Interviewer: What is the target?

Designer: Bacterial phosphoenolpyruvate synthase, possibly just one domain of it. The binder is a nanobody, numbered sequentially along its chain. All the structures and binding effects we discuss are computed, and none is measured.

Interviewer: The target sequence is: MKLLLKGIPASVGKVSGKARVISLSKESNKLEFGEILVVKITDAQMFVDIMTKAKGLVTDLGGVTSHPAIVSRELGIPCVVATQKATNIIKTGMKIVVDGEKGEVYESD

The starting nanobody is: QVQLQESGGGLVQAGGSLRLSCAASGNTSGIKNMGWYRQAPGKEREFVAAITRVGITNYADSVKGRFTISRDNAKNTVYLQMNSLKPEDTAVYYCASNAGRYWGQGTQVTVSS

Backbone model:
């Protein structure tokens, strides 16, 4: 596995899956079941799609008390925030691993 | 470690009802979001319903108005009440927690026409 990004660990756990990069909150319906959501930041519009579809969450912005951190802990999914450039580096369809304990994101084979 | 055990599956006539249960055991302190997913033969596993620890629910469009998810946090158990069952509801139903981080073994639901 190749280390892609570091950020702030926001919700513990480790998952692998296909990335879904979303630019706008209103596009969260593009998320498919079992994907890892990659976005600049989350907000209340995205909650239902995250709850029902996302197995992990990676954001460019945010901190330990930001919306993505709070939501990911509530739902029990691994989350890394404050990666700065996840939406630029990660492409939809890329297989990634989210390490919510170390605050790291890897590309997997 | 967490174990999820489904029960309540079986054979039922179209239009009938079943109630599924999923009991969680082991280190359950990390269990937050719980839900039901199903897989018909030759198809991918699909979302059915989910419920958060505080009771926020969501349903797949195909089951809205027919299925009801609920939970008993004291028992670490989630339920799926399935009414007005149709043959297309036939599948193995899996309990899952934390958006599929933990899975049960599955319980068969067969709806005859």
């Amino acid at each position: 596995m190749k280390l892609l990004l570091k950020g702030i660990p926001a919700s513990v756990g480790k998952v692998s899956g296909k990335a879904r990069v979303i630019s706008l909150s209103k596009e969260s319906n593009k998320l498919e079941f079992g994907e890892i959501l990659v976005v600049k930041i989350t907000d209340a519009q995205m909650f239902v799609d995250i709850m029902t579809k996302a197995k992990g969450l990676v954001t460019d912005l945010g901190g330990v008390t930001s919306h993505p951190a709070i939501v990911s802990r509530e739902l029990g999914i691994p989350c890394v925030v404050a990666t700065q450039k996840a939406t630029n580096i990660i492409k939809t369809g890329m297989k990634i691993v989210v390490d919510g304990e170390k605050g790291e994101v890897y590309e997997s084979d | 470690q967490v174990q999820l055990q489904e029960s309540g599956g079986g054979l039922v006539q179209a239009g009938g009802s079943l109630r599924l249960s999923c009991a969680a055991s082991g280190n359950t302190s990390g269990i937050k979001n719980m839900g039901w997913y199903r897989q018909a033969p030759g198809k991918e596993r699909e979302f059915v319903a989910a419920i958060t620890r505080v009771g926020i629910t969501n349903y797949a469009d195909s089951v809205k108005g027919r299925f009801t998810i609920s939970r008993d946090n004291a028992k670490n158990t989630v339920y799926l009440q399935m009414n007005s069952l149709k043959p297309e509801d036939t599948a193995v139903y899996y309990c899952a927690s934390n958006a599929g981080r933990y899975w049960g073994q599955g319980t068969q639901v067969t709806v005859s026409s």

Where is the site?

Designer: It spans the target's helical residues Phe47, Val48, Ile50 to Lys53 and Arg73 to Leu75, plus Phe33, Ala54, Gly76 and Ile77 in loops. Each mutant is built on and compared with the best design so far, the template.

Interviewer: Take Asn33Lys/Ile51Leu. In CDR1, Asn33 hydrogen-bonds to the target's Met51 backbone and rests on its Leu75. In CDR2, Ile51 grazes that methionine. Would the complex be more or less stable?

Designer: Less stable, by prediction, with no reliable pose. Lysine may be too long for that backbone contact, though Leu51 could share the blame.

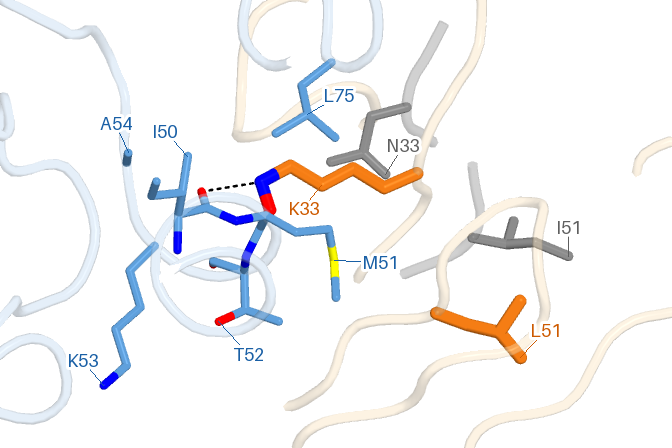
Asn33Lys/Ile51Leu near target Met51 and Leu75, with old side chains gray, new ones orange and target residues blue. Each close-up shows one of several predicted models, with close polar atoms joined by dashes; the text goes by what most predictions agree on, which may be fewer bonds.

Interviewer: Asn58, in CDR2, lies against the target's Val48, Met51 and Thr52. Good or bad for binding: Asn58Ile?

Designer: Predicted to be bad. No convincing pose emerges. The patch is largely greasy, but isoleucine may have the wrong shape or lack a useful polar group.

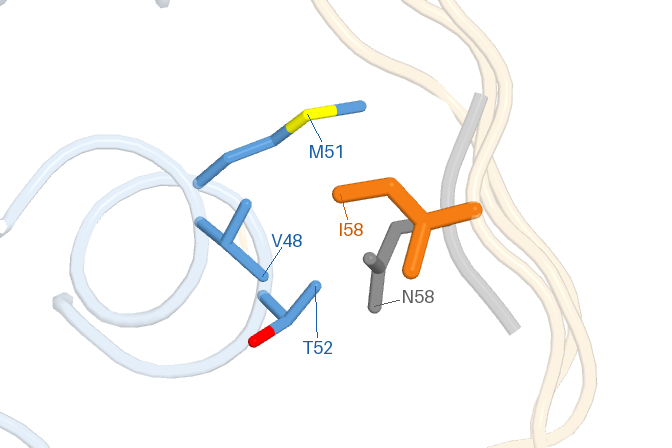
Asn58Ile beside target Val48, Met51 and Thr52.

Interviewer: What would you expect from Asn33Asp/Ile51Val, which replaces the same backbone-bonding asparagine and the isoleucine grazing target Met51?

Designer: Expect weaker binding, with the pose unresolved. Aspartate resembles asparagine but is charged and normally cannot donate a side-chain hydrogen bond. That may matter, although Val51 is not tested separately.

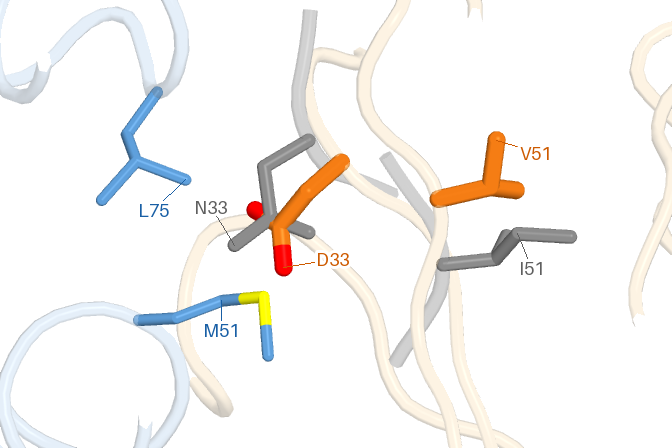
Asn33Asp/Ile51Val near target Met51 and Leu75.

Interviewer: Val54, in CDR2, brushes the target's Glu74, and Asn58 lies on its Val48, Met51 and Thr52. Should I worry that Val54Ser/Asn58Thr might wreck binding?

Designer: No, it is predicted to enhance binding greatly, and this becomes the template. Ser54 hydrogen-bonds to target Glu74, while Thr58 keeps contact with Val48 and Met51. The binder's Asn33 also settles against target Met51, and its Ile56 against target Phe47. A hydroxyl plausibly suits the carboxylate better than valine does, but either substitution could contribute.

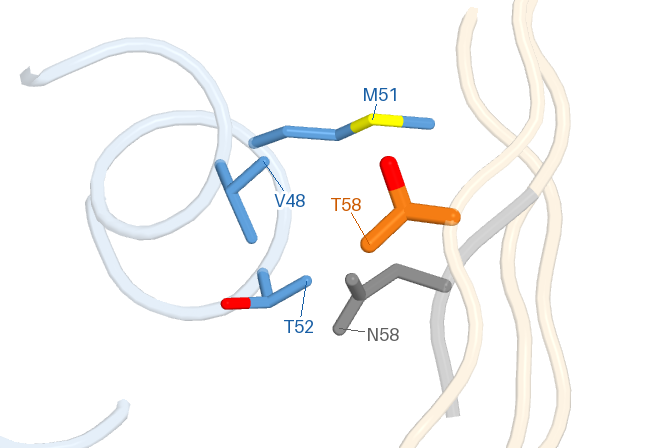
Asn58Thr beside target Val48, Met51 and Thr52.

Interviewer: In this template's CDR2, Thr52 touches and hydrogen-bonds to target Glu74, and Ile56 leans on target Phe47. Would Thr52Ile/Ile56Asp make the complex more or less stable?

Designer: Much less stable, the predictions say, and the pose is uncertain. One substitution removes a hydroxyl and the other puts a charge where a hydrophobic contact was. Both are plausible causes.

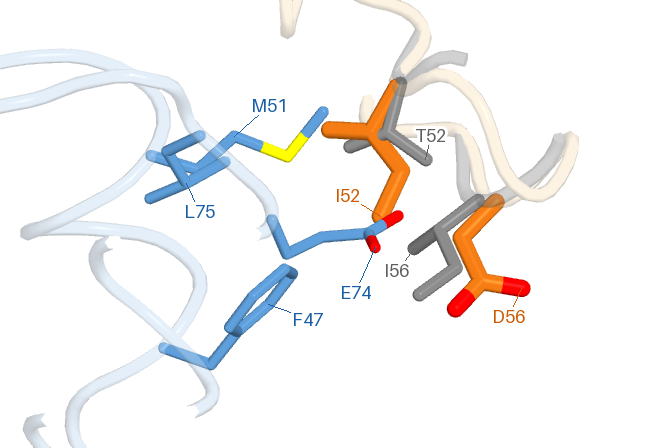
Thr52Ile/Ile56Asp overlaid on the template's pose, near target Phe47 and Glu74.

Interviewer: In CDR3, Asn98 sits against target Gly76, and Gly100 skims target Phe33. Is Asn98Phe/Gly100Asn good or bad for binding?

Designer: Very bad, as modelled. The pose shifts, with Phe98 on the target's Met51 and Thr52 and Asn100 making no steady contact. The binder's Phe47, Ala50 and Thr58 gain contacts, but its Lys32 leaves target Leu75 and Gly76, and its Asn33 loses the backbone bond. The added bulk seems to trade away the CDR1 grip.

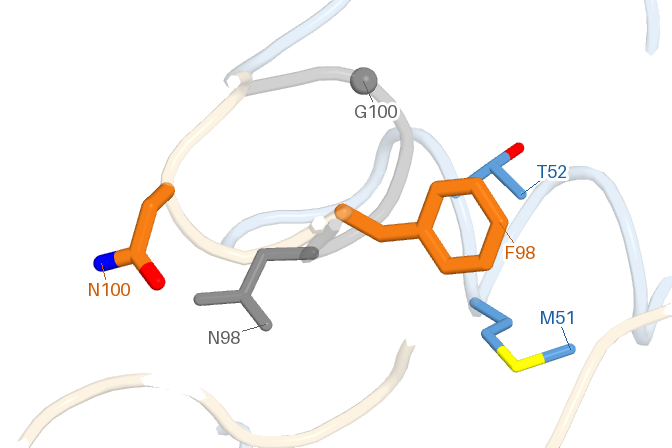
Asn98Phe/Gly100Asn near target Met51 and Thr52, with the old binder overlaid on the new pose.

Interviewer: Ala50, in CDR2, only just reaches target Met51, as Gly100 does target Phe33. What would you expect from Ala50Gly/Gly100Asn?

Designer: Expect much weaker binding. Asn100 rests on target Phe33, but Gly50 has no steady contact, and the binder's Asn33 again loses its backbone bond. Both mutants with Asn100 lose that bond, so glycine may be preferable there, though neither isolates it.

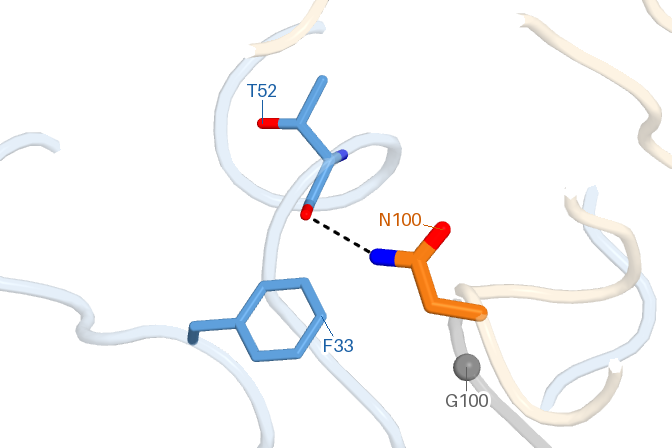
Gly100Asn beside target Phe33 and Thr52.

Interviewer: Lys32, in CDR1, lies along the target's Leu75 and Gly76, and Ser54 bonds to its Glu74. I'm worried about Lys32Pro/Ser54Val. Should I be?

Designer: Yes, predicted binding worsens sharply, and no trustworthy pose remains. Valine cannot make serine's hydrogen bond, and proline may constrain CDR1 unfavorably.

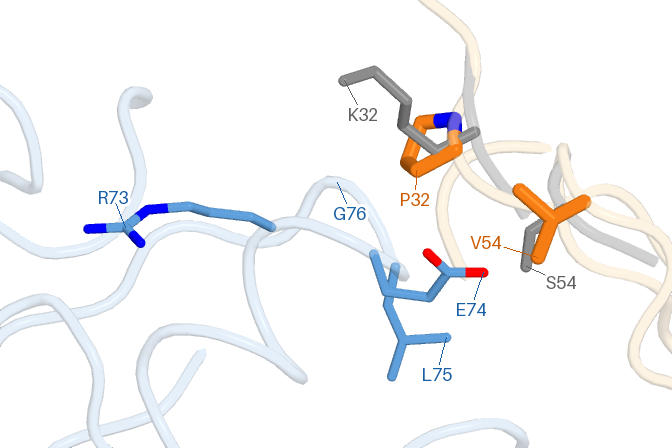
Lys32Pro/Ser54Val overlaid on the template's pose, near target Glu74, Leu75 and Gly76.

Interviewer: Asn33 bonds to the target's Met51 backbone and touches both that residue and Leu75. Is the complex more or less stable with Asn33Thr?

Designer: Less stable in the prediction. Thr33 bonds to the target's Leu75 backbone instead, and the packing on both residues goes. The shorter side chain probably fills the space less well.

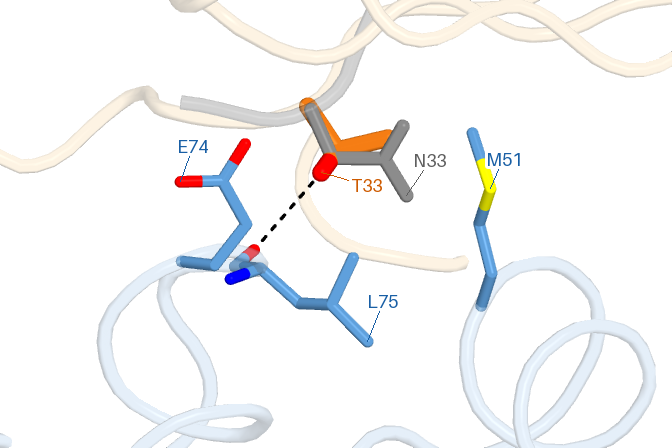
Asn33Thr among target Met51, Glu74 and Leu75.

Interviewer: The binder's Thr52 bonds to target Glu74, and its Thr58 covers target Val48 and Met51. Good or bad: Thr52Asn/Thr58Ile?

Designer: Very bad for predicted binding, with no dependable pose. Ile58 has already fared poorly alone, and asparagine may not reproduce threonine's bonding geometry.

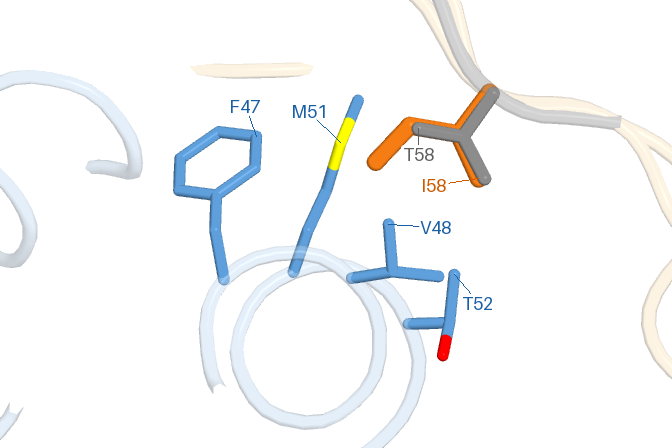
Thr58Ile overlaid on the template's pose, near target Phe47, Val48, Met51 and Thr52.

Interviewer: What would you expect from Thr52Val alone, at that same contact with target Glu74?

Designer: Expect weaker binding. Val52 rests on target Met51 instead of Glu74, and the binder's Asn33 loses its packing on that methionine. Valine is nearly threonine's shape without the hydroxyl, so the hydrogen bond probably matters.

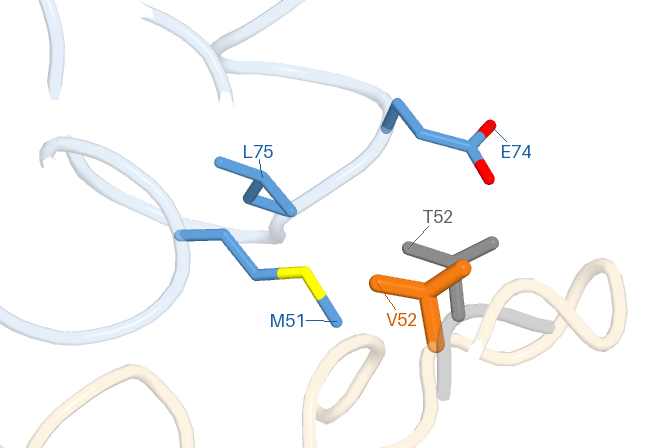
Thr52Val among target Met51, Glu74 and Leu75.

Interviewer: Asn33 still contacts the target's Met51 and Leu75, while Ala99, in CDR3, grazes its Phe33, Ala54 and Lys55. Should I fear for binding with Asn33Thr/Ala99Val?

Designer: No, predicted binding improves, and this becomes the template. Thr33 touches target Leu75 and bonds to its backbone. Val99 nestles among the target's Met51, Thr52, Lys53, Ala54 and Ile77. Since Thr33 alone is unfavorable, valine likely drives the gain by filling space that alanine leaves open.

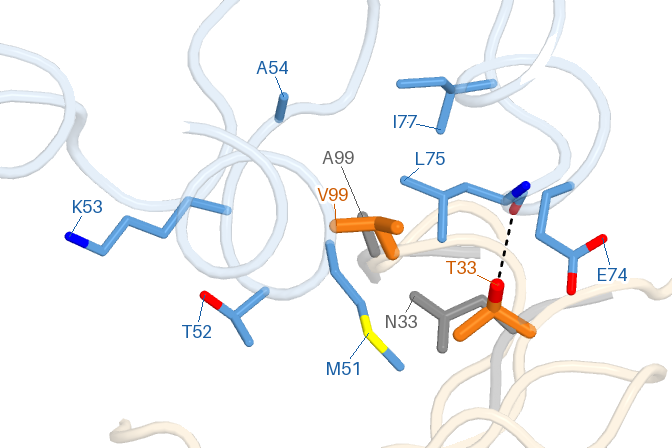
Asn33Thr/Ala99Val near target Met51, Thr52, Lys53, Ala54, Leu75 and Ile77.

Interviewer: Ala50 has only that glancing contact with target Met51. Would Ala50Leu leave the complex more or less stable?

Designer: Far less stable, as computed. Leu50 does press on the methionine, but the binder's Thr33 loses its backbone bond, and its Val99 loses target Met51 and Thr52. Leucine seems to crowd out better contacts.

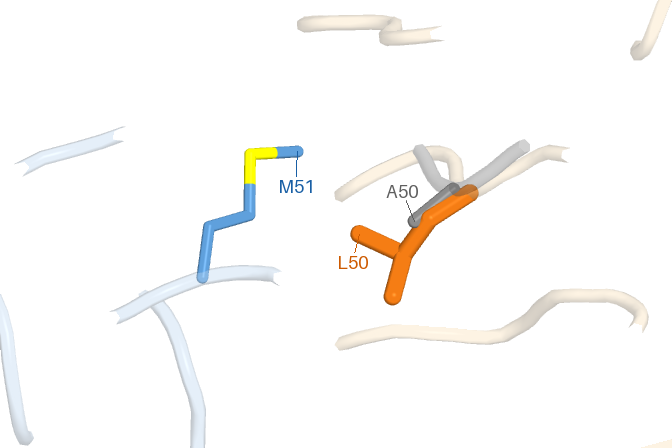
Ala50Leu beside target Met51.

Interviewer: Thr57, in CDR2, also just brushes target Met51. Is Thr57Ile good or bad for binding?

Designer: Predicted to be good, so it joins the template. Ile57 makes no steady target contact, although neighboring Ile56 now reaches target Glu74. The effect may be indirect, as the substituted residue's contacts don't explain it.

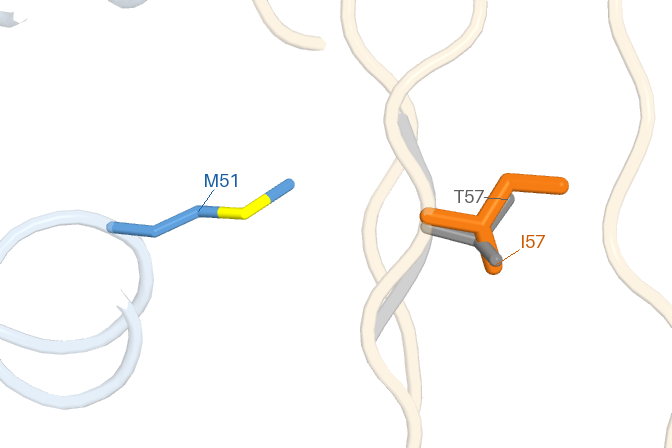
Thr57Ile near target Met51.

Interviewer: Lys32 lies on the target's Leu75 and Gly76, and Val99 sits among its Met51 to Ala54 and Ile77. What would you expect from Lys32Pro/Val99Ala?

Designer: Expect much weaker binding. Pro32 keeps lysine's contacts, but Ala99 retains only target Lys53 and Ala54, and the binder's Asn98 leaves target Gly76. That fits a need for valine's bulk, though proline may also cost something.

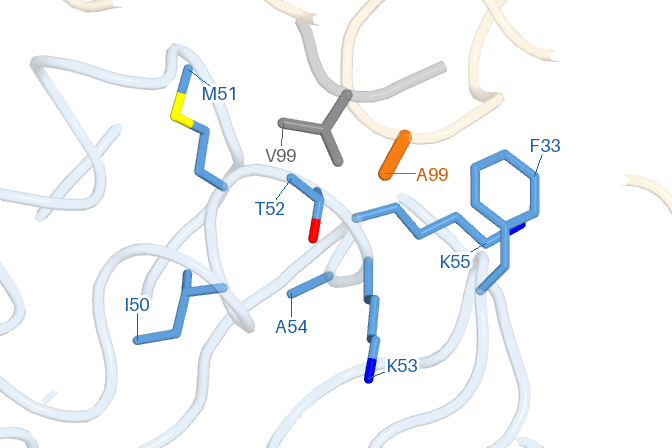
Val99Ala near target Phe33 and Ile50 to Lys55.

Interviewer: Ser54 hydrogen-bonds to target Glu74. Should I worry about Ser54Asp?

Designer: Yes, binding is predicted to worsen. Asp54 touches the glutamate without the hydrogen bond, and the binder's Ile56 loses contact with it. The two negative charges probably repel.

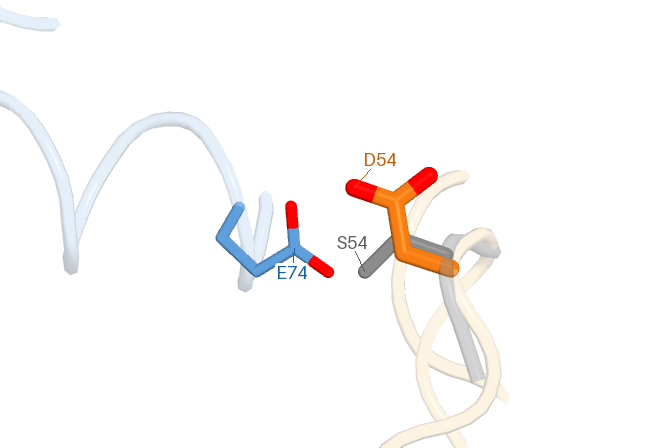
Ser54Asp beside target Glu74.

Interviewer: Thr33 rests on target Leu75 and bonds to its backbone. More or less stable with Thr33Ile?

Designer: Much less stable by prediction, without a credible pose. Isoleucine is bulkier and has no hydroxyl, which suggests this position needs a compact hydrogen-bonding side chain.

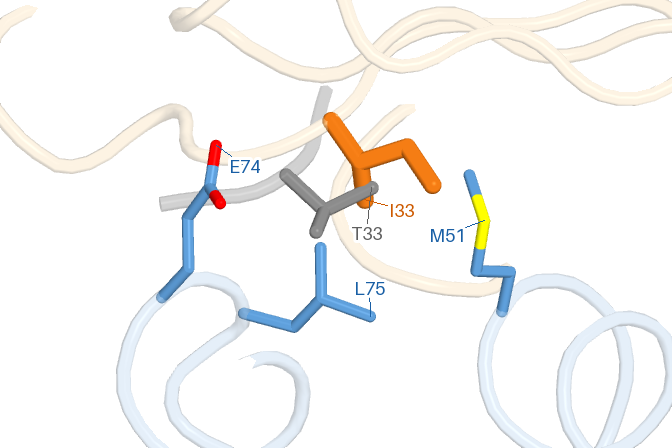
Thr33Ile among target Met51, Glu74 and Leu75.

Interviewer: Which design comes out best?

Designer: The one carrying Asn33Thr/Val54Ser/Thr57Ile/Asn58Thr/Ala99Val. Its interface is confidently modelled, and its predicted binding is far better than the starting nanobody's.

Its sequence is: QVQLQESGGGLVQAGGSLRLSCAASGNTSGIKTMGWYRQAPGKEREFVAAITRSGIITYADSVKGRFTISRDNAKNTVYLQMNSLKPEDTAVYYCASNVGRYWGQGTQVTVSS

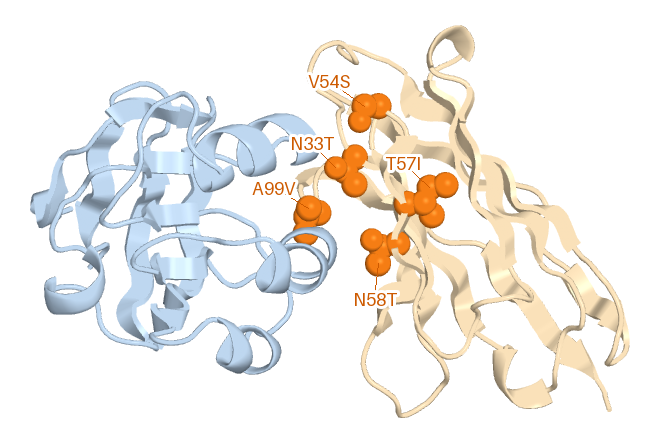
The final complex, with the target pale blue, the binder pale orange and side chains that differ from the start as orange spheres.

Interviewer: So what does this target want from a binder?

Designer: The predictions favor small hydroxyl side chains facing target Glu74, namely the binder's Thr52 and Ser54. They favor valine at binder position 99, against target Met51 to Ala54 and Ile77, and a compact, neutral hydrogen-bonding residue at 33, with threonine favored only alongside Val99.

Around these, the binder's Lys32 and Asn98 hold the target's Leu75 and Gly76 region, Ile56 covers target Phe47, and Thr58 covers target Val48 and Met51, with Ile57 apparently helping indirectly. From the framework, Tyr37 and Trp103 meet target Phe33, while Tyr37 and Phe47 meet target Thr52.

The predictions argue against negative charge beside target Glu74, losing the hydroxyls that face it, leucine at binder position 50, and isoleucine at 33 or 58. Pro32, Phe98 and Asn100 also look unfavorable in the binder, though each appears only in paired substitutions. Extra bulk seems to pay only where it leaves the existing grip intact.